# Shaping an antibody against an Afipia monooxygenase

The target is an antibiotic biosynthesis monooxygenase from Afipia: MSYVLIIHAVKDYQAWKSIFDAASDMRKTAGEQSYHLLSEEHDSNKIVHFSSWSSLVKARSFFESEQLVEIRRQAGVEEPQFIYLQALEQRTL

The starting binder is an antibody Fv: VH: DVQLKQSGSSLVQPSQSLSVTCTVSGFQSLISRDHWVRQSPGKGLEWLGVINSDGSTKYNAAFISRLSITKDNSKSQVFFKMNSLQARDTAIYYCARSDFHSSDFGIMDYWGQGTSVTVSS VL: DIQVTQTPSSLSASLGGKVTITCKTSQDIASFLAWYQHKPGKGPRLLIHYASRLQPGIPSRFSGSGSGRDYSFSISNLEPEDIATYYCLQIYRGPTFGGGTKLEIK

The predicted pose of the binder on its target:
């Protein structure tokens, strides 16, 4: 299983969220399968997007494309951090 | 429905400047980018540059020294200026919009009618 | 800069036939490639985006495929209105058009 963790700030959550939701078909077409959208406990403007992807190669190419760079910039995303992950274990306790 | 309407055709003398206005009407997108593209007689389509909703620009490196794209959001207008025209700049100049909501990953799917520009030799 | 090499530069084909046009890029563009139809007196018309996704209203006889650096575009069951110049466009970084393919129907 391939995962992407994206951590970034936003200037205006509602404005950003509208763009995030509008991009869902684009992400699905590029290979995103599911996601959790989270915020830092004490900073509601610090957003964590944790997603599963069909391929990390596809995920990198998608997020590094000029289209996605410009979408994030215009959506008010600040200092995005991308962490590309492979699964080691998933269990229920 | 998005429509792009360009100012009319021009005859330009060598070393002079070209100015074209693109007026955009119709549906407003969450994110849009306005591009300029030309088609010259001896070449195909060439991408020239783009202006984003916030006014930031990116230009084709071959044209960056003589290109200026600006906009007036209150009038829904985009302005294209190119300096120091020569005969090789004779072309049809198009504005085009890439619209994030258009299902095309923001690709240019709305085009103006074209502005024919002739540079007298 | 991402270079795009489009071949062939011209084609001649019969009504009802099939043609294929290719674009090769100097680096992997992750399917950020579109195909346009351009007729004199009109702005270019978007046919296919993301290498293979057909635009609404475009007949299914138009198709696209490919990935990485190698992309193909095909028209089957050629009709007289398909006479045009066709271009690929990469939009991964700093948009670049292919050189174009002029299609004639004999």
């Amino acid at each position: 299983m391939s995962y992407v963790l994206i951590i970034h700030a936003v200037k205006d959550y509602q404005a950003w969220k509208s763009i995030f939701d509008a991009a869902s078909d684009m992400r699905k077409t590029a290979g995103e399968q599911s996601y959790h959208l989270l915020s830092e406990e004490h900073d509601s403007n610090k957003i964590v997007h944790f997603s599963s992807w069909s391929s990390l190669v596809k995920a990198r190419s998608f997020f590094e494309s000029e289209q996605l760079v410009e979408i994030r910039r215009q959506a008010g995303v600040e200092e995005p951090q991308f962490i590309y992950l492979q699964a080691l274990e998933q269990r229920t306790l | 429905d998005v429509q792009l309407k360009q100012s009319g055709s021009s005859l330009v003398q060598p070393s002079q400047s070209l100015s074209v206005t693109c007026t955009v009407s119709g549906f407003q997108s969450l994110i849009s980018r306005d591009h300029w593209v030309r088609q010259s007689p001896g070449k195909g389509l060439e991408w020239l540059g783009v202006i984003n909703s916030d006014g930031s620009t990116k230009y084709n490196a071959a044209f960056i020294s003589r290109l200026s794209i600006t906009k007036d959001n209150s009038k829904s207008q985009v302005f294209f200026k190119m300096n120091s025209l020569q005969a090789r700049d004779t072309a049809i100049y198009y504005c085009a919009r890439s619209d994030f909501h258009s299902s095309d990953f923001g690709i240019m799917d709305y085009w103006g009618q074209g502005t024919s520009v002739t540079v007298s030799s | 800069d991402i270079q795009v090499t489009q071949t062939p530069s011209s084609l001649s084909a019969s009504l009802g036939g099939k043609v294929t046009i290719t674009c090769k890029t100097s680096q992997d563009i992750a399917s950020f490639l579109a195909w346009y139809q351009h007729k004199p007196g009109k702005g270019p018309r978007l046919l296919i985006h993301y290498a293979s996704r057909l635009q609404p209203g475009i007949p299914s006889r138009f198709s696209g495929s490919g990935s990485g650096r190698d992309y193909s575009f095909s028209i089957s069951n050629l009709e007289p209105e398909d006479i045009a110049t066709y271009y690929c466009l990469q939009i991964y970084r700093g948009p670049t058009f292919g050189g174009g393919t002029k299609l004639e129907i004999k």

The site is mostly helical. It offers hydrophobic side chains, including Ile19, Met26, Phe62 and Ile71, alongside polar and charged ones such as Glu66, Gln67, Glu70 and Arg73.

Antibody residues are marked VH or VL, and unmarked residues belong to the target. Numbering runs sequentially along each chain. All structures and binding effects described here are computed, not measured.

## The CDR3 loops and their neighbours

What happens when the first round changes VL proline 95 to tyrosine? The modelled interface improves, and this design becomes the running best. The proline, in CDR-L3, only grazes Glu66, whereas tyrosine hydrogen-bonds to Gln67. Meanwhile, VH Arg33 loses its salt bridge to Glu66, and VH Lys58 settles against that glutamate. A longer side chain with a polar tip plausibly gains more than the rearrangement costs.

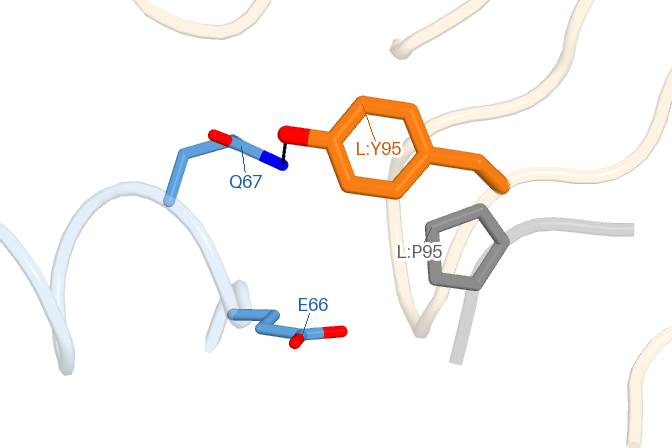
VL proline 95 to tyrosine near Glu66 and Gln67, with the old side chain gray, the new one orange and target residues blue. In every panel, a dashed line is a polar contact in that particular model; the text counts only contacts that most of the models share.

How does changing VH phenylalanine 100 to tryptophan affect CDR-H3? The design scores level with the running best and is set aside. Phenylalanine rests against Ile19, Ala22, Ala23 and Ile71. Tryptophan keeps Ile71 but exchanges the others for Met26 and Gln67, while VH Leu30 meets Ser18. The two packing arrangements appear comparable.

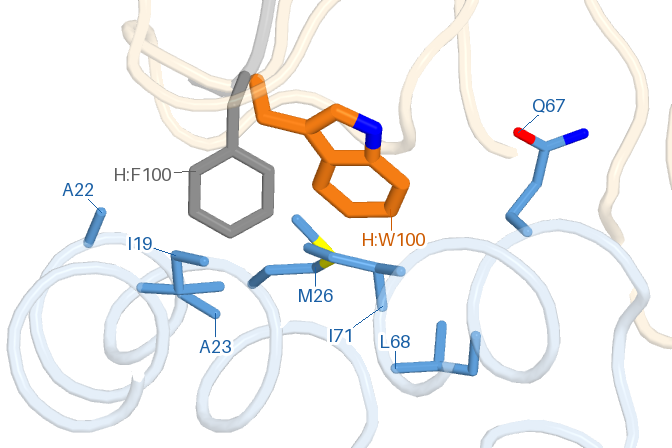
VH phenylalanine 100 to tryptophan among Ile19, Ala22, Ala23, Met26, Gln67 and Ile71.

What follows from changing VH isoleucine 31 to phenylalanine and VL tyrosine 92 to arginine? There is a large predicted loss. In CDR-H1, phenylalanine keeps Ile19 but trades Gln74 for Ile71. In CDR-L3, arginine retains the Ser65 contact and the backbone hydrogen bond to Glu66, and adds Ser61. VH Lys58 stops packing against Glu66. These modest shifts do not explain the size of the loss or assign it to either change.

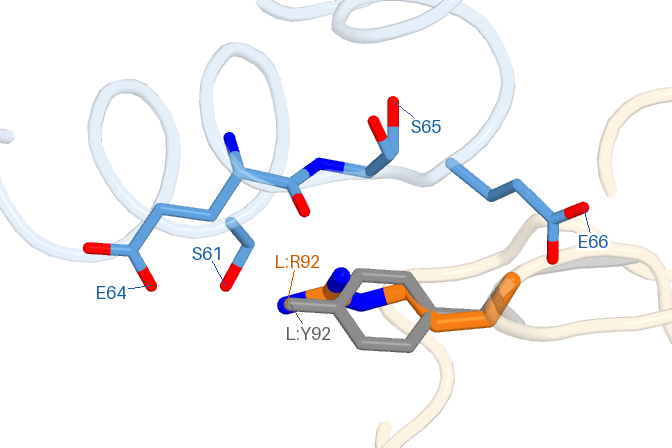
VL tyrosine 92 to arginine beside Ser61, Glu64, Ser65 and Glu66.

What if the only change is VL tyrosine 92 to threonine? The design scores far below the running best. Both the Ser65 contact and the backbone bond to Glu66 survive, so the contacts give no clear cause. Tyrosine's broad ring may cover this surface in a way that a short, branched side chain cannot.

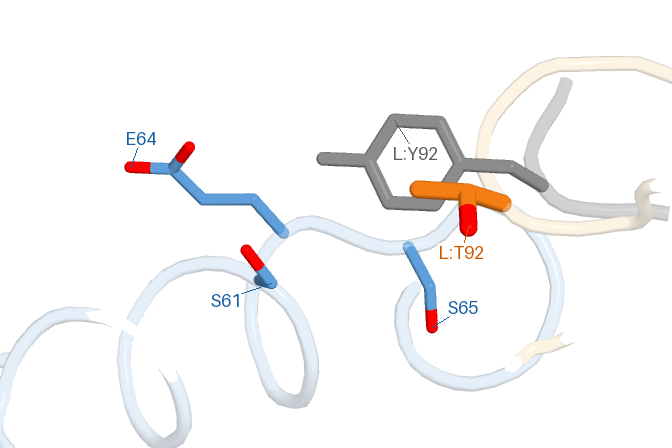
VL tyrosine 92 to threonine beside Ser61, Glu64 and Ser65.

How does VL tyrosine 92 to serine fare together with VL arginine 93 to lysine? The pair underperforms in silico. Serine keeps the backbone bond but loses Ser65, while lysine packs against Glu66 and VL Ala30 reaches Ser61. Given the previous round, the missing tyrosine is the likelier cause.

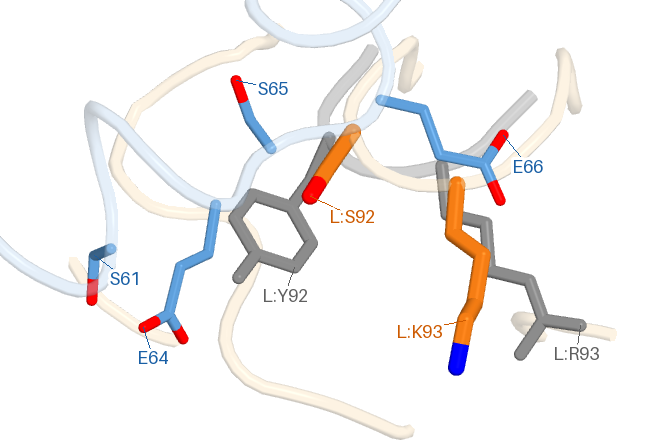
VL tyrosine 92 to serine and VL arginine 93 to lysine near Ser61, Glu64, Ser65 and Glu66.

## The VH loops near Asp25 and Arg73

What does changing VH serine 103 to threonine do? The modelled interface holds steady, and the running best stays. This CDR-H3 serine only brushes Met26, and threonine finds no lasting partner, although VH Leu30 gains Ser18 and Ile19. The position seems to contribute little.

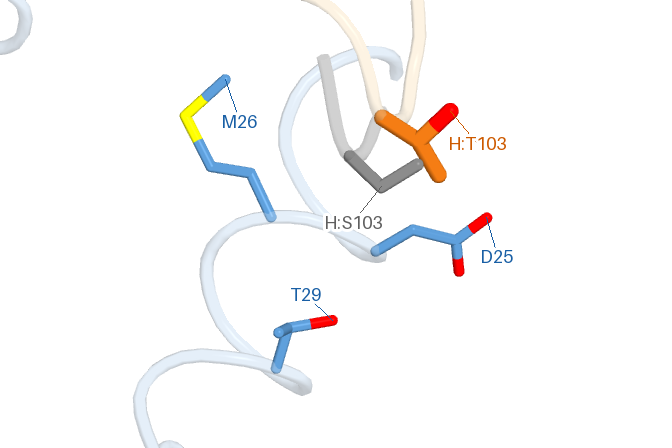
VH serine 103 to threonine near Asp25, Met26 and Thr29.

What comes of changing VH arginine 33 to asparagine and VH serine 56 to glycine? The design scores about the same, and neither change is kept. Arginine's hydrogen bond to Gln67 and contact with Glu70 give way to an asparagine bond to Gln74. Glycine loses serine's bond to Arg73, while VH Leu30 picks up Ser18 and Ile19. The lost contacts may be dispensable, or the new ones may offset them.

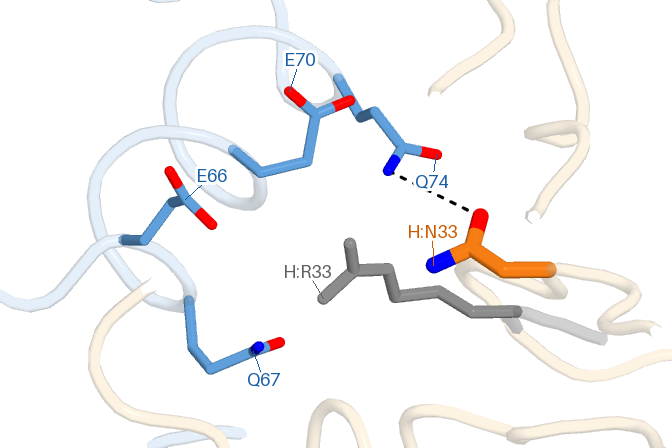
VH arginine 33 to asparagine among Glu66, Gln67, Glu70 and Gln74.

How does a bulkier change, VH serine 103 to phenylalanine, compare? It ties in silico with the running best, so serine remains. The ring reaches Asp25, but a charged carboxylate probably offers a hydrophobic group little reward.

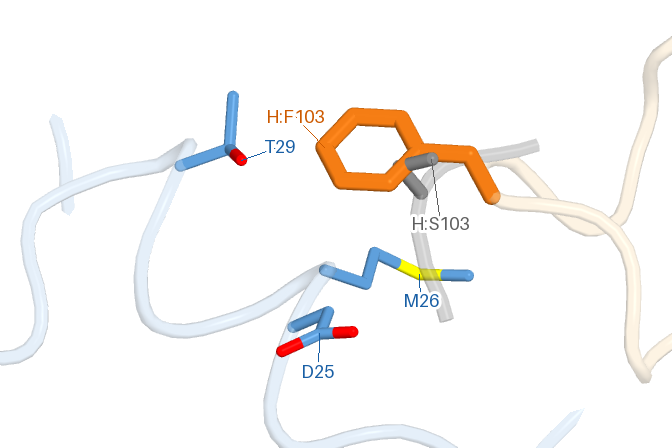
VH serine 103 to phenylalanine near Asp25, Met26 and Thr29.

What is the effect of VH aspartate 54 to asparagine with VH serine 102 to proline? The modelled interface deteriorates sharply. Neutral asparagine gives up the CDR-H2 salt bridge to Arg73 and makes no stable contact instead. VH position 102 hardly meets the target either way, yet nearby VH Phe100 loses Ala22 and Ala23, perhaps because proline constrains the loop. Either change, or both, could be responsible.

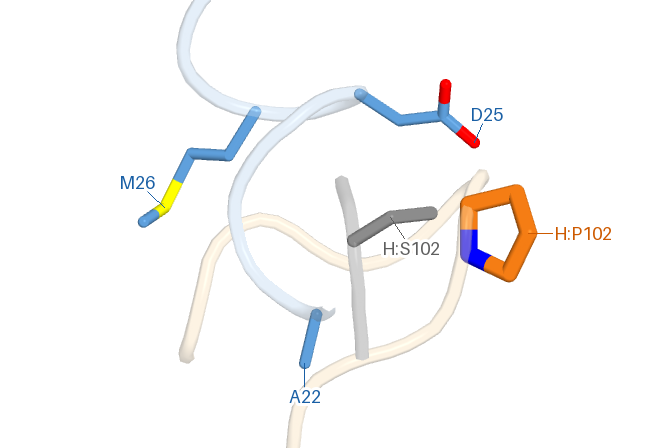
VH serine 102 to proline near Ala22, Asp25 and Met26.

## CDR-L3 along Glu66 and Gln67

Where does the design stand after VL tyrosine 92 to asparagine and VL glycine 94 to arginine? It scores far below the running best. Both backbone bonds to Glu66 persist, but asparagine loses Ser65, and new contacts from VH Leu30 and VL Ala30 do not compensate. Removing tyrosine could suffice to explain this, so the cost of replacing glycine is unknown.

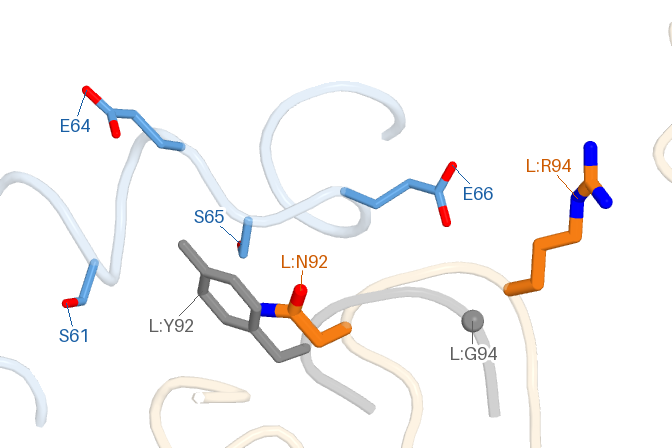
VL tyrosine 92 to asparagine and VL glycine 94 to arginine beside Ser61, Glu64, Ser65 and Glu66.

What about VL isoleucine 91 to glutamine? This round brings a predicted loss. The backbone bond to Gln67 remains, but the packing against it disappears. VH Arg33 also switches from Gln67 to a salt bridge with Glu66, and VH Lys58 loses its packing there. Isoleucine may help seat Gln67, whose side chain has a nonpolar stem.

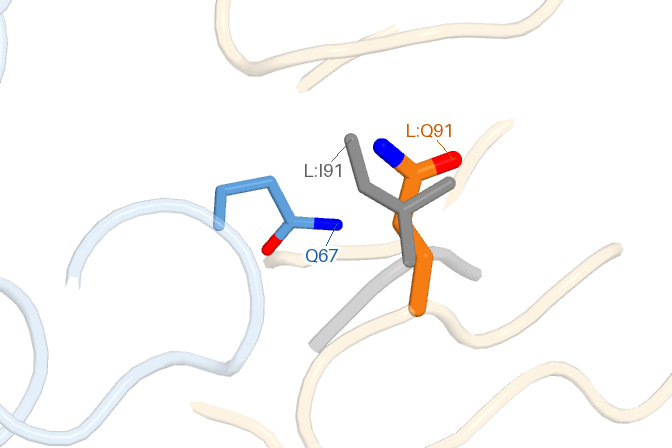
VL isoleucine 91 to glutamine beside Gln67.

## The surfaces around Met26 and Ser61

How does the interface respond to VH phenylalanine 105 to histidine? It deteriorates in the model. Both CDR-H3 rings touch Met26 and Ile71, so the partners alone do not explain the difference. The smaller, more polar histidine probably suits these hydrophobic residues less well.

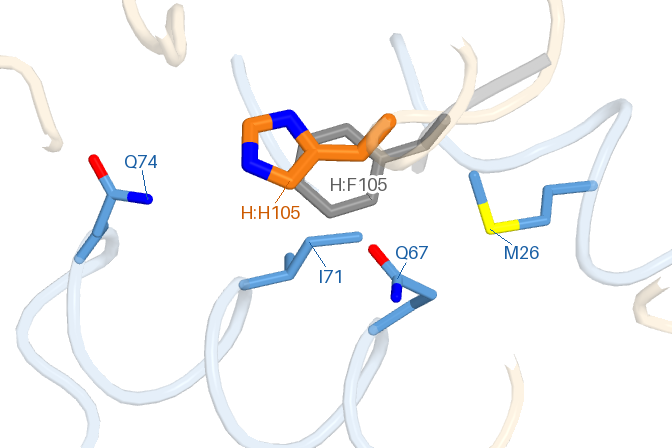
VH phenylalanine 105 to histidine among Met26, Gln67, Ile71 and Gln74.

And VH phenylalanine 105 to tryptophan, combined with VL arginine 93 to tyrosine? There is no appreciable predicted gain or loss, and the running best stands. Tryptophan keeps Met26 and swaps Ile71 for Phe62. Tyrosine, like arginine, only skims Glu66, and VH Lys58 no longer packs against that residue. A large hydrophobic ring seems acceptable at VH position 105, at least in this pairing.

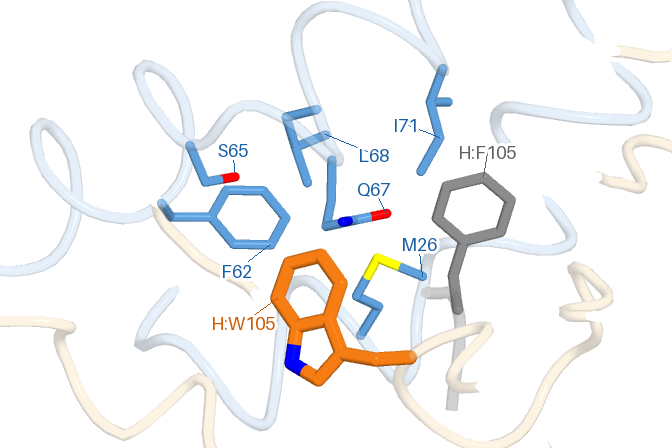
VH phenylalanine 105 to tryptophan among Met26, Phe62, Gln67 and Ile71.

What results from VH phenylalanine 105 to threonine plus VL tyrosine 92 to histidine? The design underperforms heavily in silico. Threonine keeps Met26, loses Ile71 and forms a backbone bond to Gln67, which loses its bond from VH Arg33. Histidine retains tyrosine's contacts and adds a hydrogen bond to the Ser61 backbone. The new bonds apparently cannot make up for replacing the original rings.

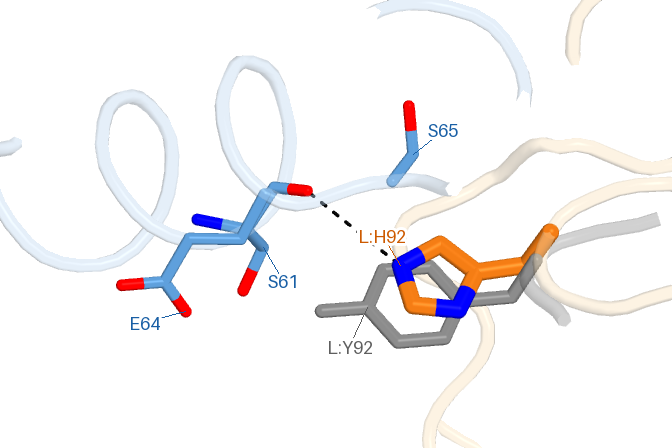
VL tyrosine 92 to histidine beside Ser61, Glu64 and Ser65.

How do VL alanine 30 to glutamate and VL tyrosine 92 to leucine perform together? They give a large predicted loss. Glutamate, in CDR-L1, makes fuller contact with Ser61, and leucine preserves the contacts with Ser65 and Glu66. No missing partner explains the result, though it fits a preference for tyrosine that hydrophobicity alone cannot satisfy.

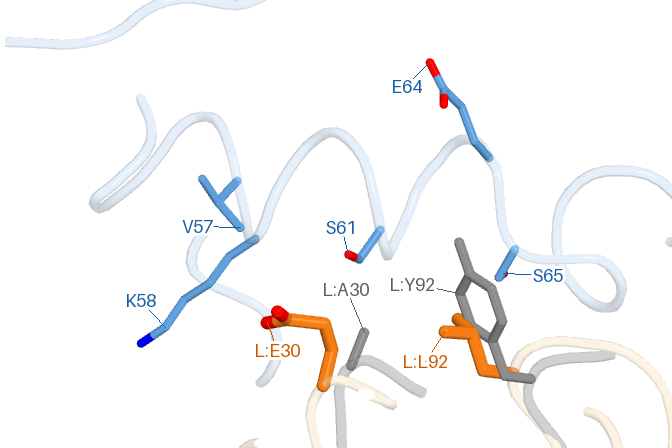
VL tyrosine 92 to leucine and VL alanine 30 to glutamate near the target's Val57, Lys58, Ser61, Glu64 and Ser65.

## The stretch from Ala22 to Ala30

What happens with VL tyrosine 50 to leucine and VL isoleucine 91 to threonine? The pair scores below the running best. The CDR-L2 tyrosine lies against the target's Thr29 and Ala30, and leucine holds neither. Threonine keeps both the packing and the backbone bond at Gln67. This points toward the lost ring, although the round does not isolate it.

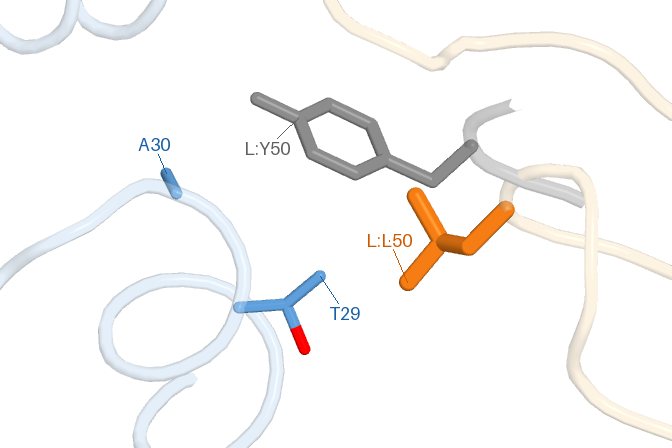
VL tyrosine 50 to leucine beside the target's Thr29 and Ala30.

What follows from VH histidine 101 to leucine and VL arginine 93 to lysine? The design outperforms the running best in silico and replaces it. Leucine packs against Ala22, which histidine scarcely reaches. Lysine hydrogen-bonds to the Glu64 backbone, where arginine offered only a glancing touch on Glu66. VH Phe100 gives up Ala22, and VH Arg33 loses its bond to Gln67. Leucine suits alanine's methyl group and lysine suits a backbone carbonyl, but neither change can be credited alone.

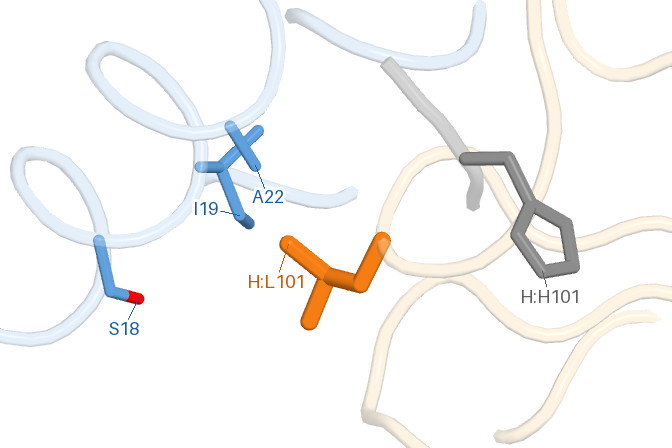
VH histidine 101 to leucine near Ser18, Ile19 and Ala22, with the old binder overlaid on the new pose.

## The whole interface

The overall best design is: VH: DVQLKQSGSSLVQPSQSLSVTCTVSGFQSLISRDHWVRQSPGKGLEWLGVINSDGSTKYNAAFISRLSITKDNSKSQVFFKMNSLQARDTAIYYCARSDFLSSDFGIMDYWGQGTSVTVSS VL: DIQVTQTPSSLSASLGGKVTITCKTSQDIASFLAWYQHKPGKGPRLLIHYASRLQPGIPSRFSGSGSGRDYSFSISNLEPEDIATYYCLQIYKGYTFGGGTKLEIK

It carries VL proline 95 to tyrosine, VH histidine 101 to leucine and VL arginine 93 to lysine. It scores far above the start, and its interface is predicted with moderate confidence.

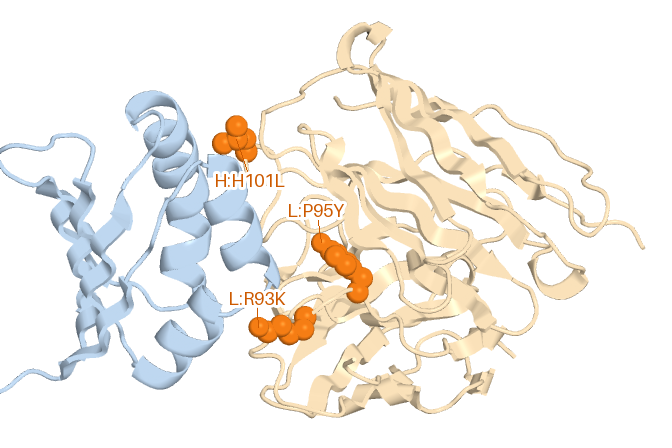
The final complex, with the target pale blue, the binder pale orange and side chains that differ from the start as orange spheres.

Along Ser61 to Gln67, the predictions favor a closely fitted CDR-L3. VL Ile91 packs against Gln67, VL Tyr95 hydrogen-bonds to it, and the loop's backbone holds Glu66. VL Tyr92 is the most consistent preference, since every design replacing it scores lower. VL Lys93 is favored together with a hydrophobic VH Leu101 against Ala22.

Around Met26 and Ile71, the predictions favor large hydrophobic rings at VH positions 100 and 105, with no evident advantage for tryptophan over phenylalanine. Paired changes suggest, less firmly, keeping aromatic VL Tyr50 against Thr29 and acidic VH Asp54 opposite Arg73. VH position 103 tolerates both small and large side chains.

The predictions argue against smaller polar residues at VH position 105, glutamine at VL position 91, possibly proline at VH position 102 and, above all, giving up VL Tyr92.